# Shaping a minibinder for the helical face of a DUF86 domain-containing protein

The binder covered a helical surface formed by stretches near the two ends of the target, a DUF86 domain-containing protein. Alanines and isoleucines lay in the middle of this patch, with charged side chains around the rim.

Target sequence: MDEKEKIALKIRSMKKYVDFLRKYKSISRKRLEDDYELKSAIERNFQLAIEAALDVGEIIISAKNFEKPEDYRSVILTLGRHNVIPPDFAERFARAAGFRNILVHMYDEVDIDKLYEYLQDNLPDFDEYARHIARYLEG

Starting minibinder, 84 residues: SEEELKELEEKIGALFAINEILKGLLDPIVQEEEDYQRVKKKIEKLQKKAKKLKKNPDAEKEKKVMAEAREVLEELMEFREASQ

This is the structural model for those sequences.
């Protein structure tokens, strides 16, 4: 499969997960806290959206032979260092990679306030990421 | 040459990836129905042109289609800025 085809598929997947989350942007904090099934679905879609974004980054890093990242934050930060995405945006978006690790360990402790904050404020970051990837692909 | 064709095919592949990105940006950025439909039609036209290019690669046509894709991306950015 062509690397560009892989990027397109991952972007489509990311959009699907973000669209799900966008439906619940207006949810109250209390409902997010009290509705276990909905909270679980929101957590899962955040995890999958972040993973799709990281997968796009990994494809580009491999195709361009950039330095191999040691962790998920490094994937996004490496894209910033090579100006695939703006370095200042990379710093902000790399925090999403850290949030993914928290989501994976749901039984340890999930910070409901952080989940709510991401749902309210950070969905546009996925759109901004996609936009920067598009500009990079334009040449 | 084979190298020129390979490079051209890679650029055409990038057009498909860009088209998927543009589709994904439409809903979250464009709120007005008239603007939404107008930009949606531009994105659909880009997809059709990219399909034609895949069948019959042409370097000059690829440059024109890529410029159109860039223009759509910039138009979407203008909508986002206006909503701030």

Binder helix 1 ran across the patch, helix 3 lay against target R131, R135 and E138, and helix 2 reached target E5. All structures and binding outcomes here were predicted by computer, and none came from an experiment. Each mutant was built on and compared with the template, meaning the best design up to that point.

## Helix 1 across the middle of the patch

P28R was predicted to destabilize the complex severely. Binder P28 had rested against target R22 and D127, and with arginine there the binder could no longer be placed reliably. Repulsion from target R22 was a plausible cause, although there were no trustworthy new contacts to confirm it.

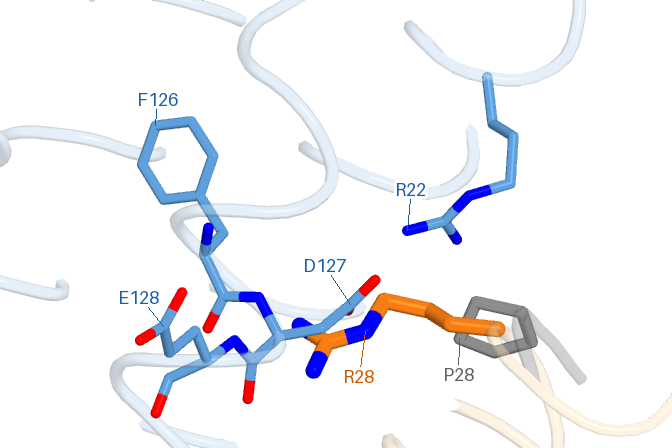
P28R overlaid on the template's pose, with the old side chain in gray, the new one in orange, and target R22, F126, D127 and E128 in blue. These views use one predicted model apiece and draw its polar contacts as dashes; the text follows the consensus of the predictions, so the two can differ.

I21E brought a large predicted loss. Binder I21 had sat among target I11, A130, I133 and A134, and the mutant had no dependable binding mode. Burying a carboxylate among these nonpolar side chains would probably strip away its water without supplying a polar partner.

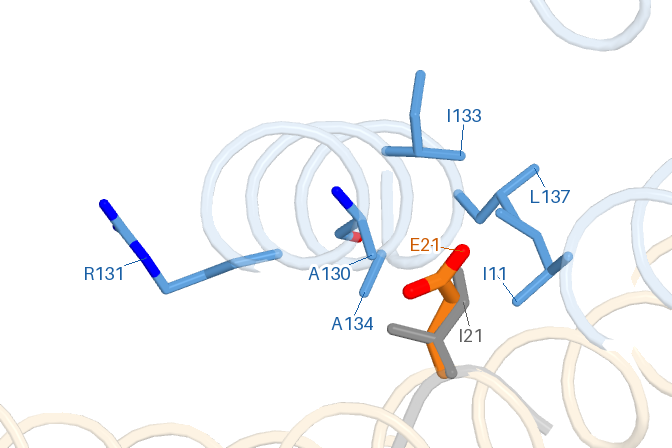
I21E overlaid on the template's pose, near target I11, A130, I133 and A134.

I18V left predicted binding about where it was. Valine lay against target L137 and E138 just as isoleucine had, although binder P28 lost touch with target R22. The extra carbon of isoleucine appeared dispensable, but with nothing gained, the template kept I18.

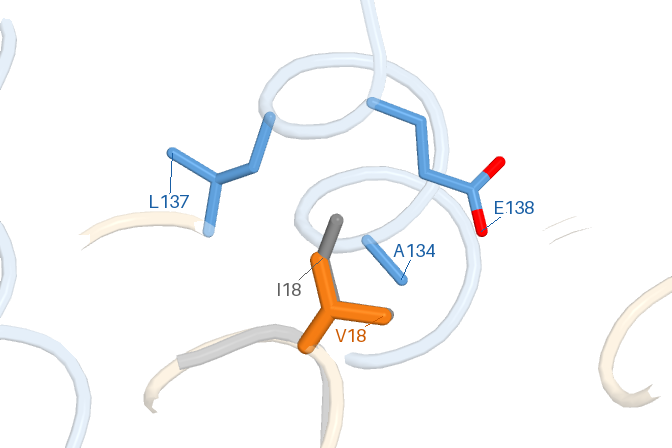
I18V beside target A134, L137 and E138.

The A14L mutant was expected to be a much weaker binder. Binder A14 had been tucked against target K4, and no convincing complex emerged with leucine in its place. The branched side chain may have fitted poorly where the two proteins came close together.

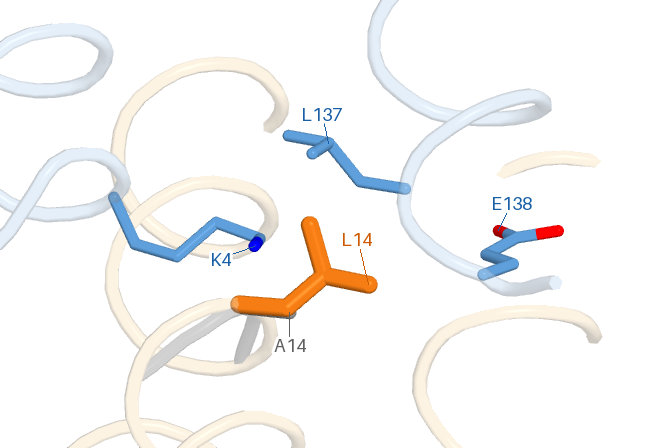
A14L superimposed on the template's pose, with target K4, L137 and E138.

I21F was predicted to diminish binding sharply. The fit of isoleucine among target I11, A130, I133 and A134 gave way to an uncertain placement of the whole binder. Taken with I21E, this suggested that the site needed the right size and shape as well as a nonpolar side chain.

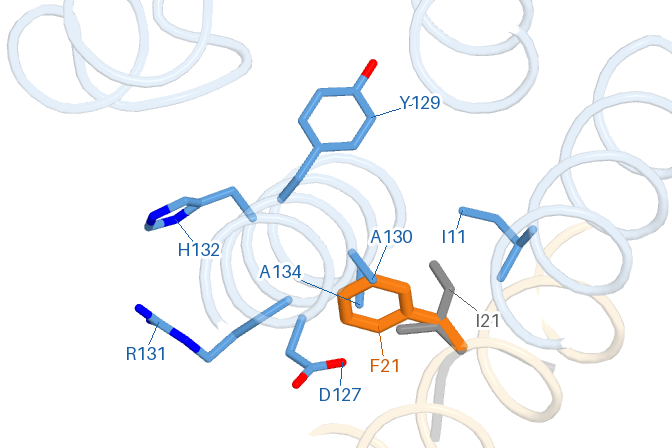
I21F superimposed on the template's pose, among target I11, A130, R131 and A134.

## Along helix 1, from target K4 to R22

E10S was predicted to boost binding. Binder E10 had only grazed target K4, whereas serine formed a hydrogen bond with it. Glutamate might look like the natural partner for lysine, but the short hydroxyl side chain was apparently better positioned. S10 became part of the template.

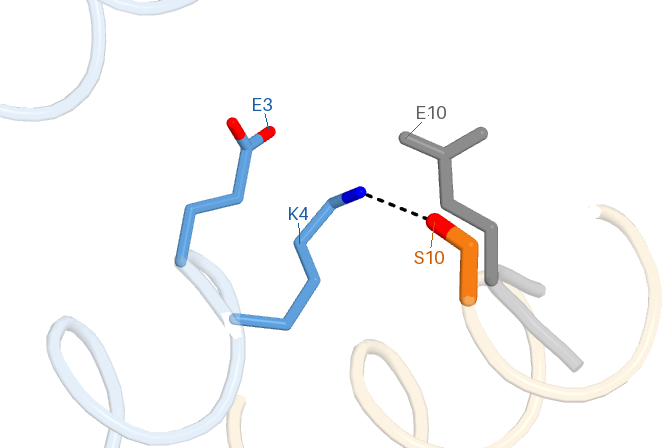
E10S next to target E3 and K4.

Combining A17L with L25V was predicted to be very harmful. Binder A17 had faced target A8, and binder L25 had leaned on target D127 and R131, but the double mutant could not be positioned with any certainty. Leucine may have overfilled the narrow space between two alanines, or valine may have been too short and less favorable in a helix. Their effects could not be separated.

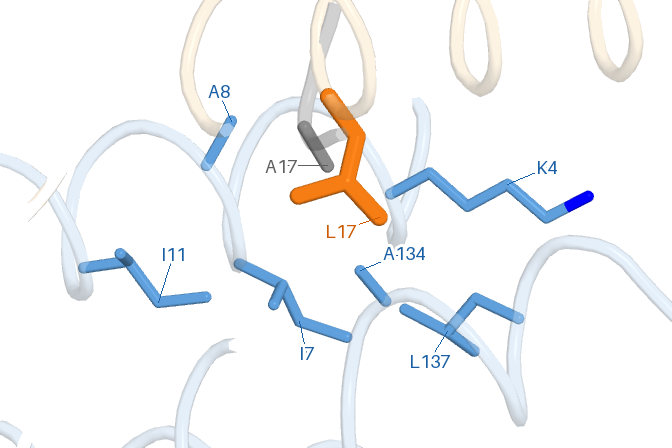
A17L with target K4, I7, A8, I11, A134 and L137.

P28Q produced a large predicted gain. Proline had simply rested on target R22 and D127, while glutamine both lay against R22 and hydrogen-bonded to it. Elsewhere, binder F16 came to rest on target E5, and binder D27 regained the salt bridge to target K15 seen in the starting design. Proline cannot donate a backbone hydrogen bond, so replacing it may also have steadied helix 1, this time without the positive charge of P28R. Q28 was carried forward.

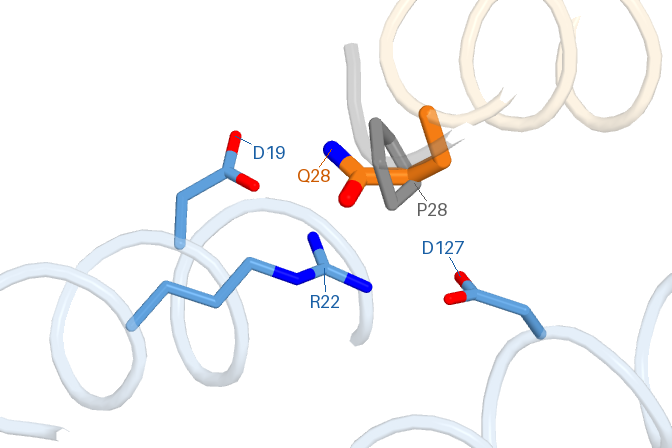
P28Q near target D19, R22 and D127.

Together, G24Y and M77E were predicted to stabilize the complex. Binder G24 had scarcely reached target K15, but tyrosine spread over target M14, K15, F126, D127 and A130, hydrogen-bonding to both the backbone and the side chain of D127. On helix 3, M77 had lain against target R131, whereas glutamate only brushed R131 and R135.

Binder D27 also settled against target K15, binder L73 met target A134, and binder R70 recovered its salt bridge to target E138. A ring filling empty space, anchored by its hydroxyl, was an attractive explanation, but neither substitution was tested alone. Both entered the template.

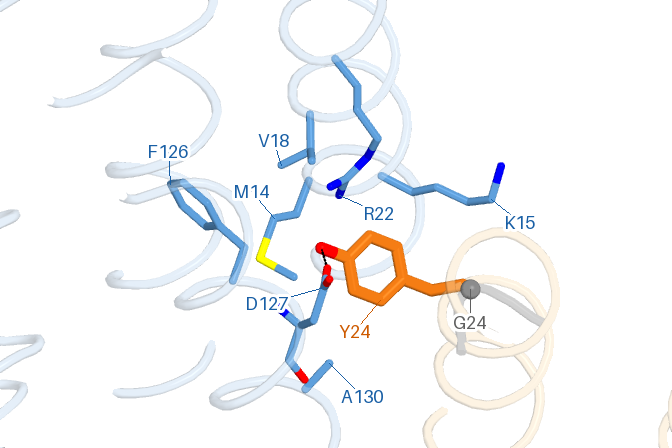
G24Y among target M14, K15, F126, D127 and A130.

## The charged rim at target E138 and R12

A14Y with R70I was predicted to diminish binding. Tyrosine kept the alanine's contacts with target K4 and L137 and added I7, but binder S10 lost its hydrogen bond to K4. On helix 3, isoleucine still touched target E138, without the arginine's salt bridge or its hydrogen bond to the E138 backbone. These polar losses may have outweighed a new hydrogen bond from binder Q28 to target D19 and a salt bridge from binder E77 to target R131.

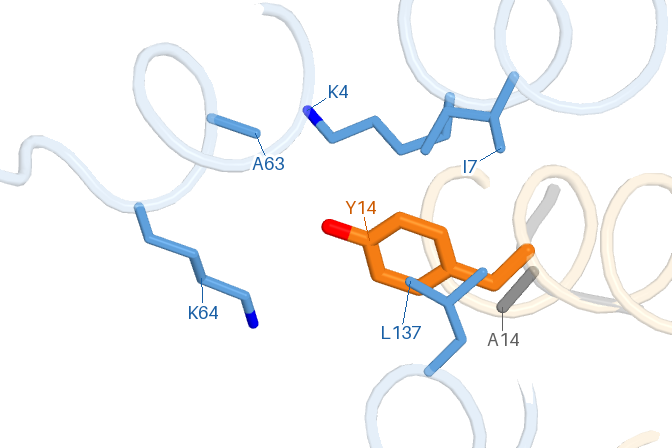
A14Y with target K4, I7, A63, K64 and L137.

R70K was predicted to be harmless, though no improvement. Lysine stayed against target E138 but made neither the salt bridge nor the backbone hydrogen bond. Those particular bonds therefore seemed dispensable, at least while a positive charge remained nearby. The template kept R70.

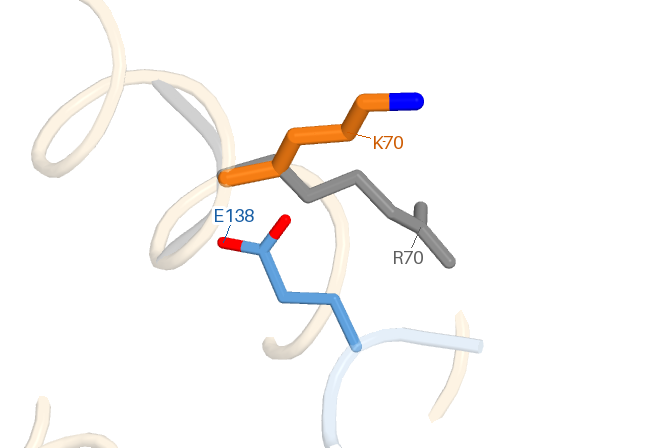
R70K beside target E138.

A predicted loss followed from E20F. Binder E20, on helix 1, had lain against target A8, I11 and R12 and formed a salt bridge with R12. Phenylalanine touched I11, R12 and K15 but could not pair charges. Binder F16 also parted from target E5, and binder A17 from target I7 and A8, hinting that the ring disturbed the seating of the helix. New contacts from binder Y24 to target I11 and binder E77 to target R131 apparently did not compensate.

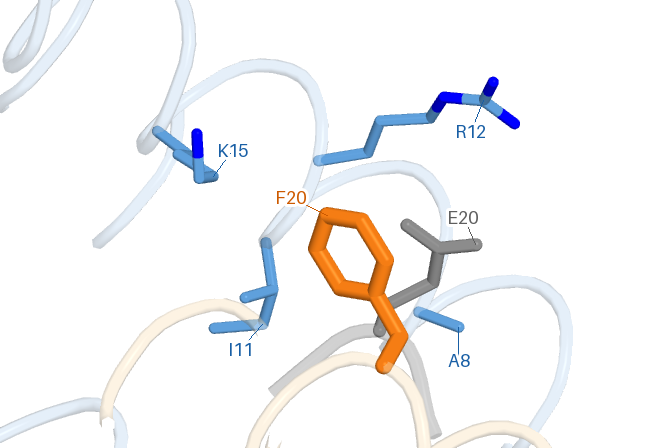
E20F near target A8, I11, R12 and K15.

The mutant carrying A14M and R70D was expected to be a far weaker binder. Methionine touched target K4 and L137, as alanine had. Aspartate gave up the arginine's bonds to target E138 and placed a negative charge beside it, while binder E77 gained a salt bridge to target R131. Repulsion at E138 was a reasonable suspect, but given the A14L result, methionine could have contributed too.

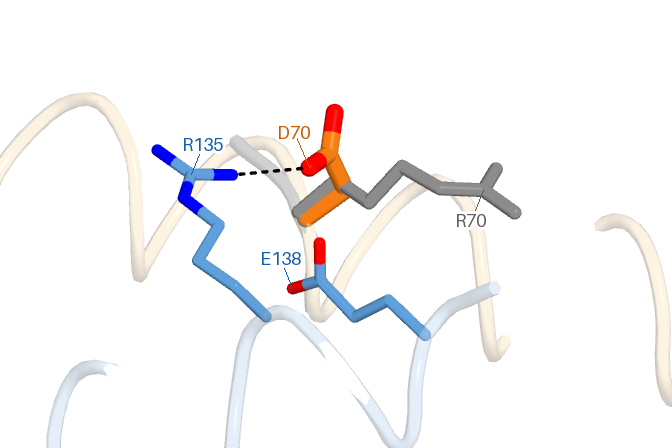
R70D with target R135 and E138.

## The target-facing side of helix 1

A17G was predicted to be strongly destabilizing to the complex. The methyl group of binder A17 had nestled against target I7 and A8, whereas glycine only skimmed K4, A8 and L137. Binder M66 also lost contact with target E138. The substitution probably left a gap in a snug region, and glycine's flexibility may have loosened the helix as well.

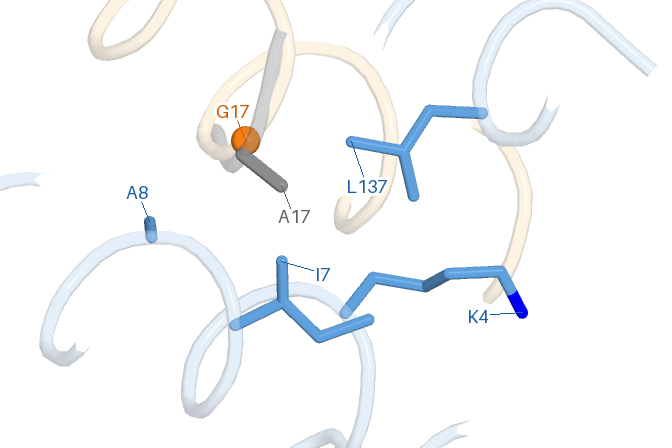
A17G among target K4, I7, A8 and L137.

Q28E made no appreciable difference to predicted binding. Glutamate still lay against target R22, but lost the hydrogen bond and sat near the like charge of target D127. Attraction to R22 may have offset that repulsion. The result also suggested that the gain from P28Q had not rested on its hydrogen bond alone. The template retained Q28.

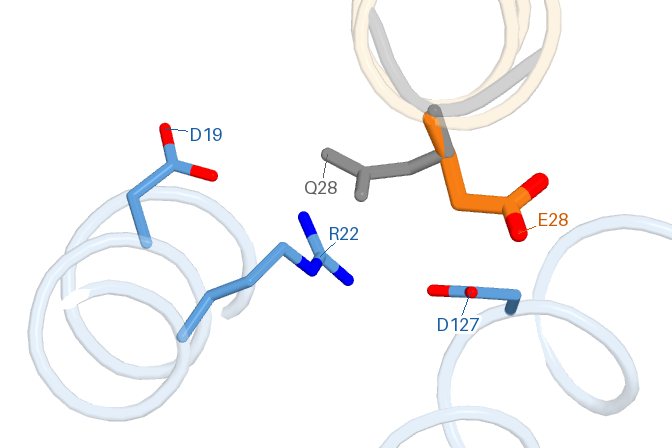
Q28E near target D19, R22 and D127.

I18L paired with Y24A was predicted to be harmful. Leucine kept the contact with target E138 but traded target L137 for A134. Alanine at binder position 24 touched only target K15, giving up the ring's broad coverage and its hydrogen bonds to D127. This was consistent with an important role for tyrosine, although a cost from I18L could not be excluded.

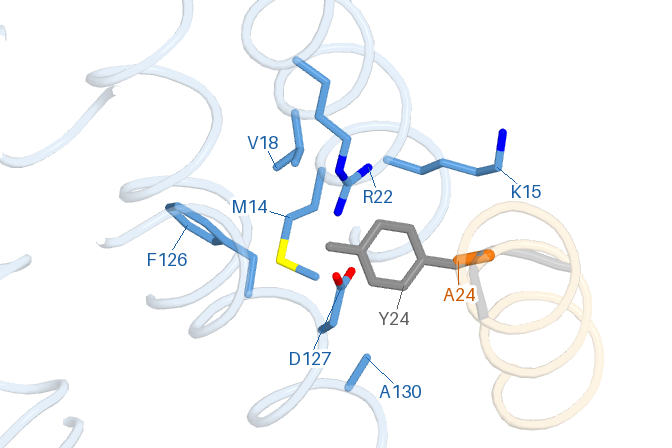
Y24A with target M14, K15, F126, D127 and A130.

## The whole interface

The best design carried E10S, G24Y, P28Q and M77E, and was expected to be a much stronger binder than the starting one, with a confidently predicted interface.

Its sequence: SEEELKELESKIGALFAINEILKYLLDQIVQEEEDYQRVKKKIEKLQKKAKKLKKNPDAEKEKKVMAEAREVLEELEEFREASQ

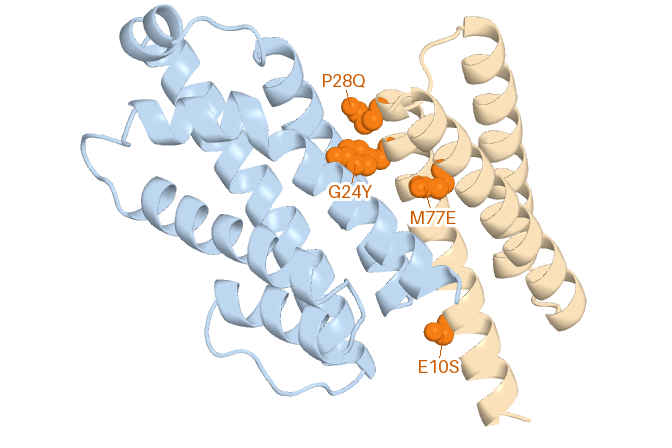
The final complex, with the target in pale blue, the binder in pale orange, and side chains that differ from the start as orange spheres.

In the middle of binder helix 1, the predictions favored a close nonpolar fit: isoleucine at 21, alanine at 14 and 17, and isoleucine or valine at 18. They also favored designs with tyrosine at 24, reaching toward target F126 and D127, although its contribution was never isolated, nor was that of binder E77.

Around the rim, they favored serine at binder position 10 for target K4, glutamate at 20 for target R12, glutamine or glutamate at 28 for target R22, and arginine or lysine at 70 for target E138.

The binder residues to avoid, judging by predictions for single substitutions, were glutamate or phenylalanine at 21, leucine at 14, glycine at 17, phenylalanine at 20, and proline or arginine at 28. Less certainly, the double mutants argued against other large side chains at 14, leucine at 17, valine at 25, and a nonpolar or acidic residue at 70.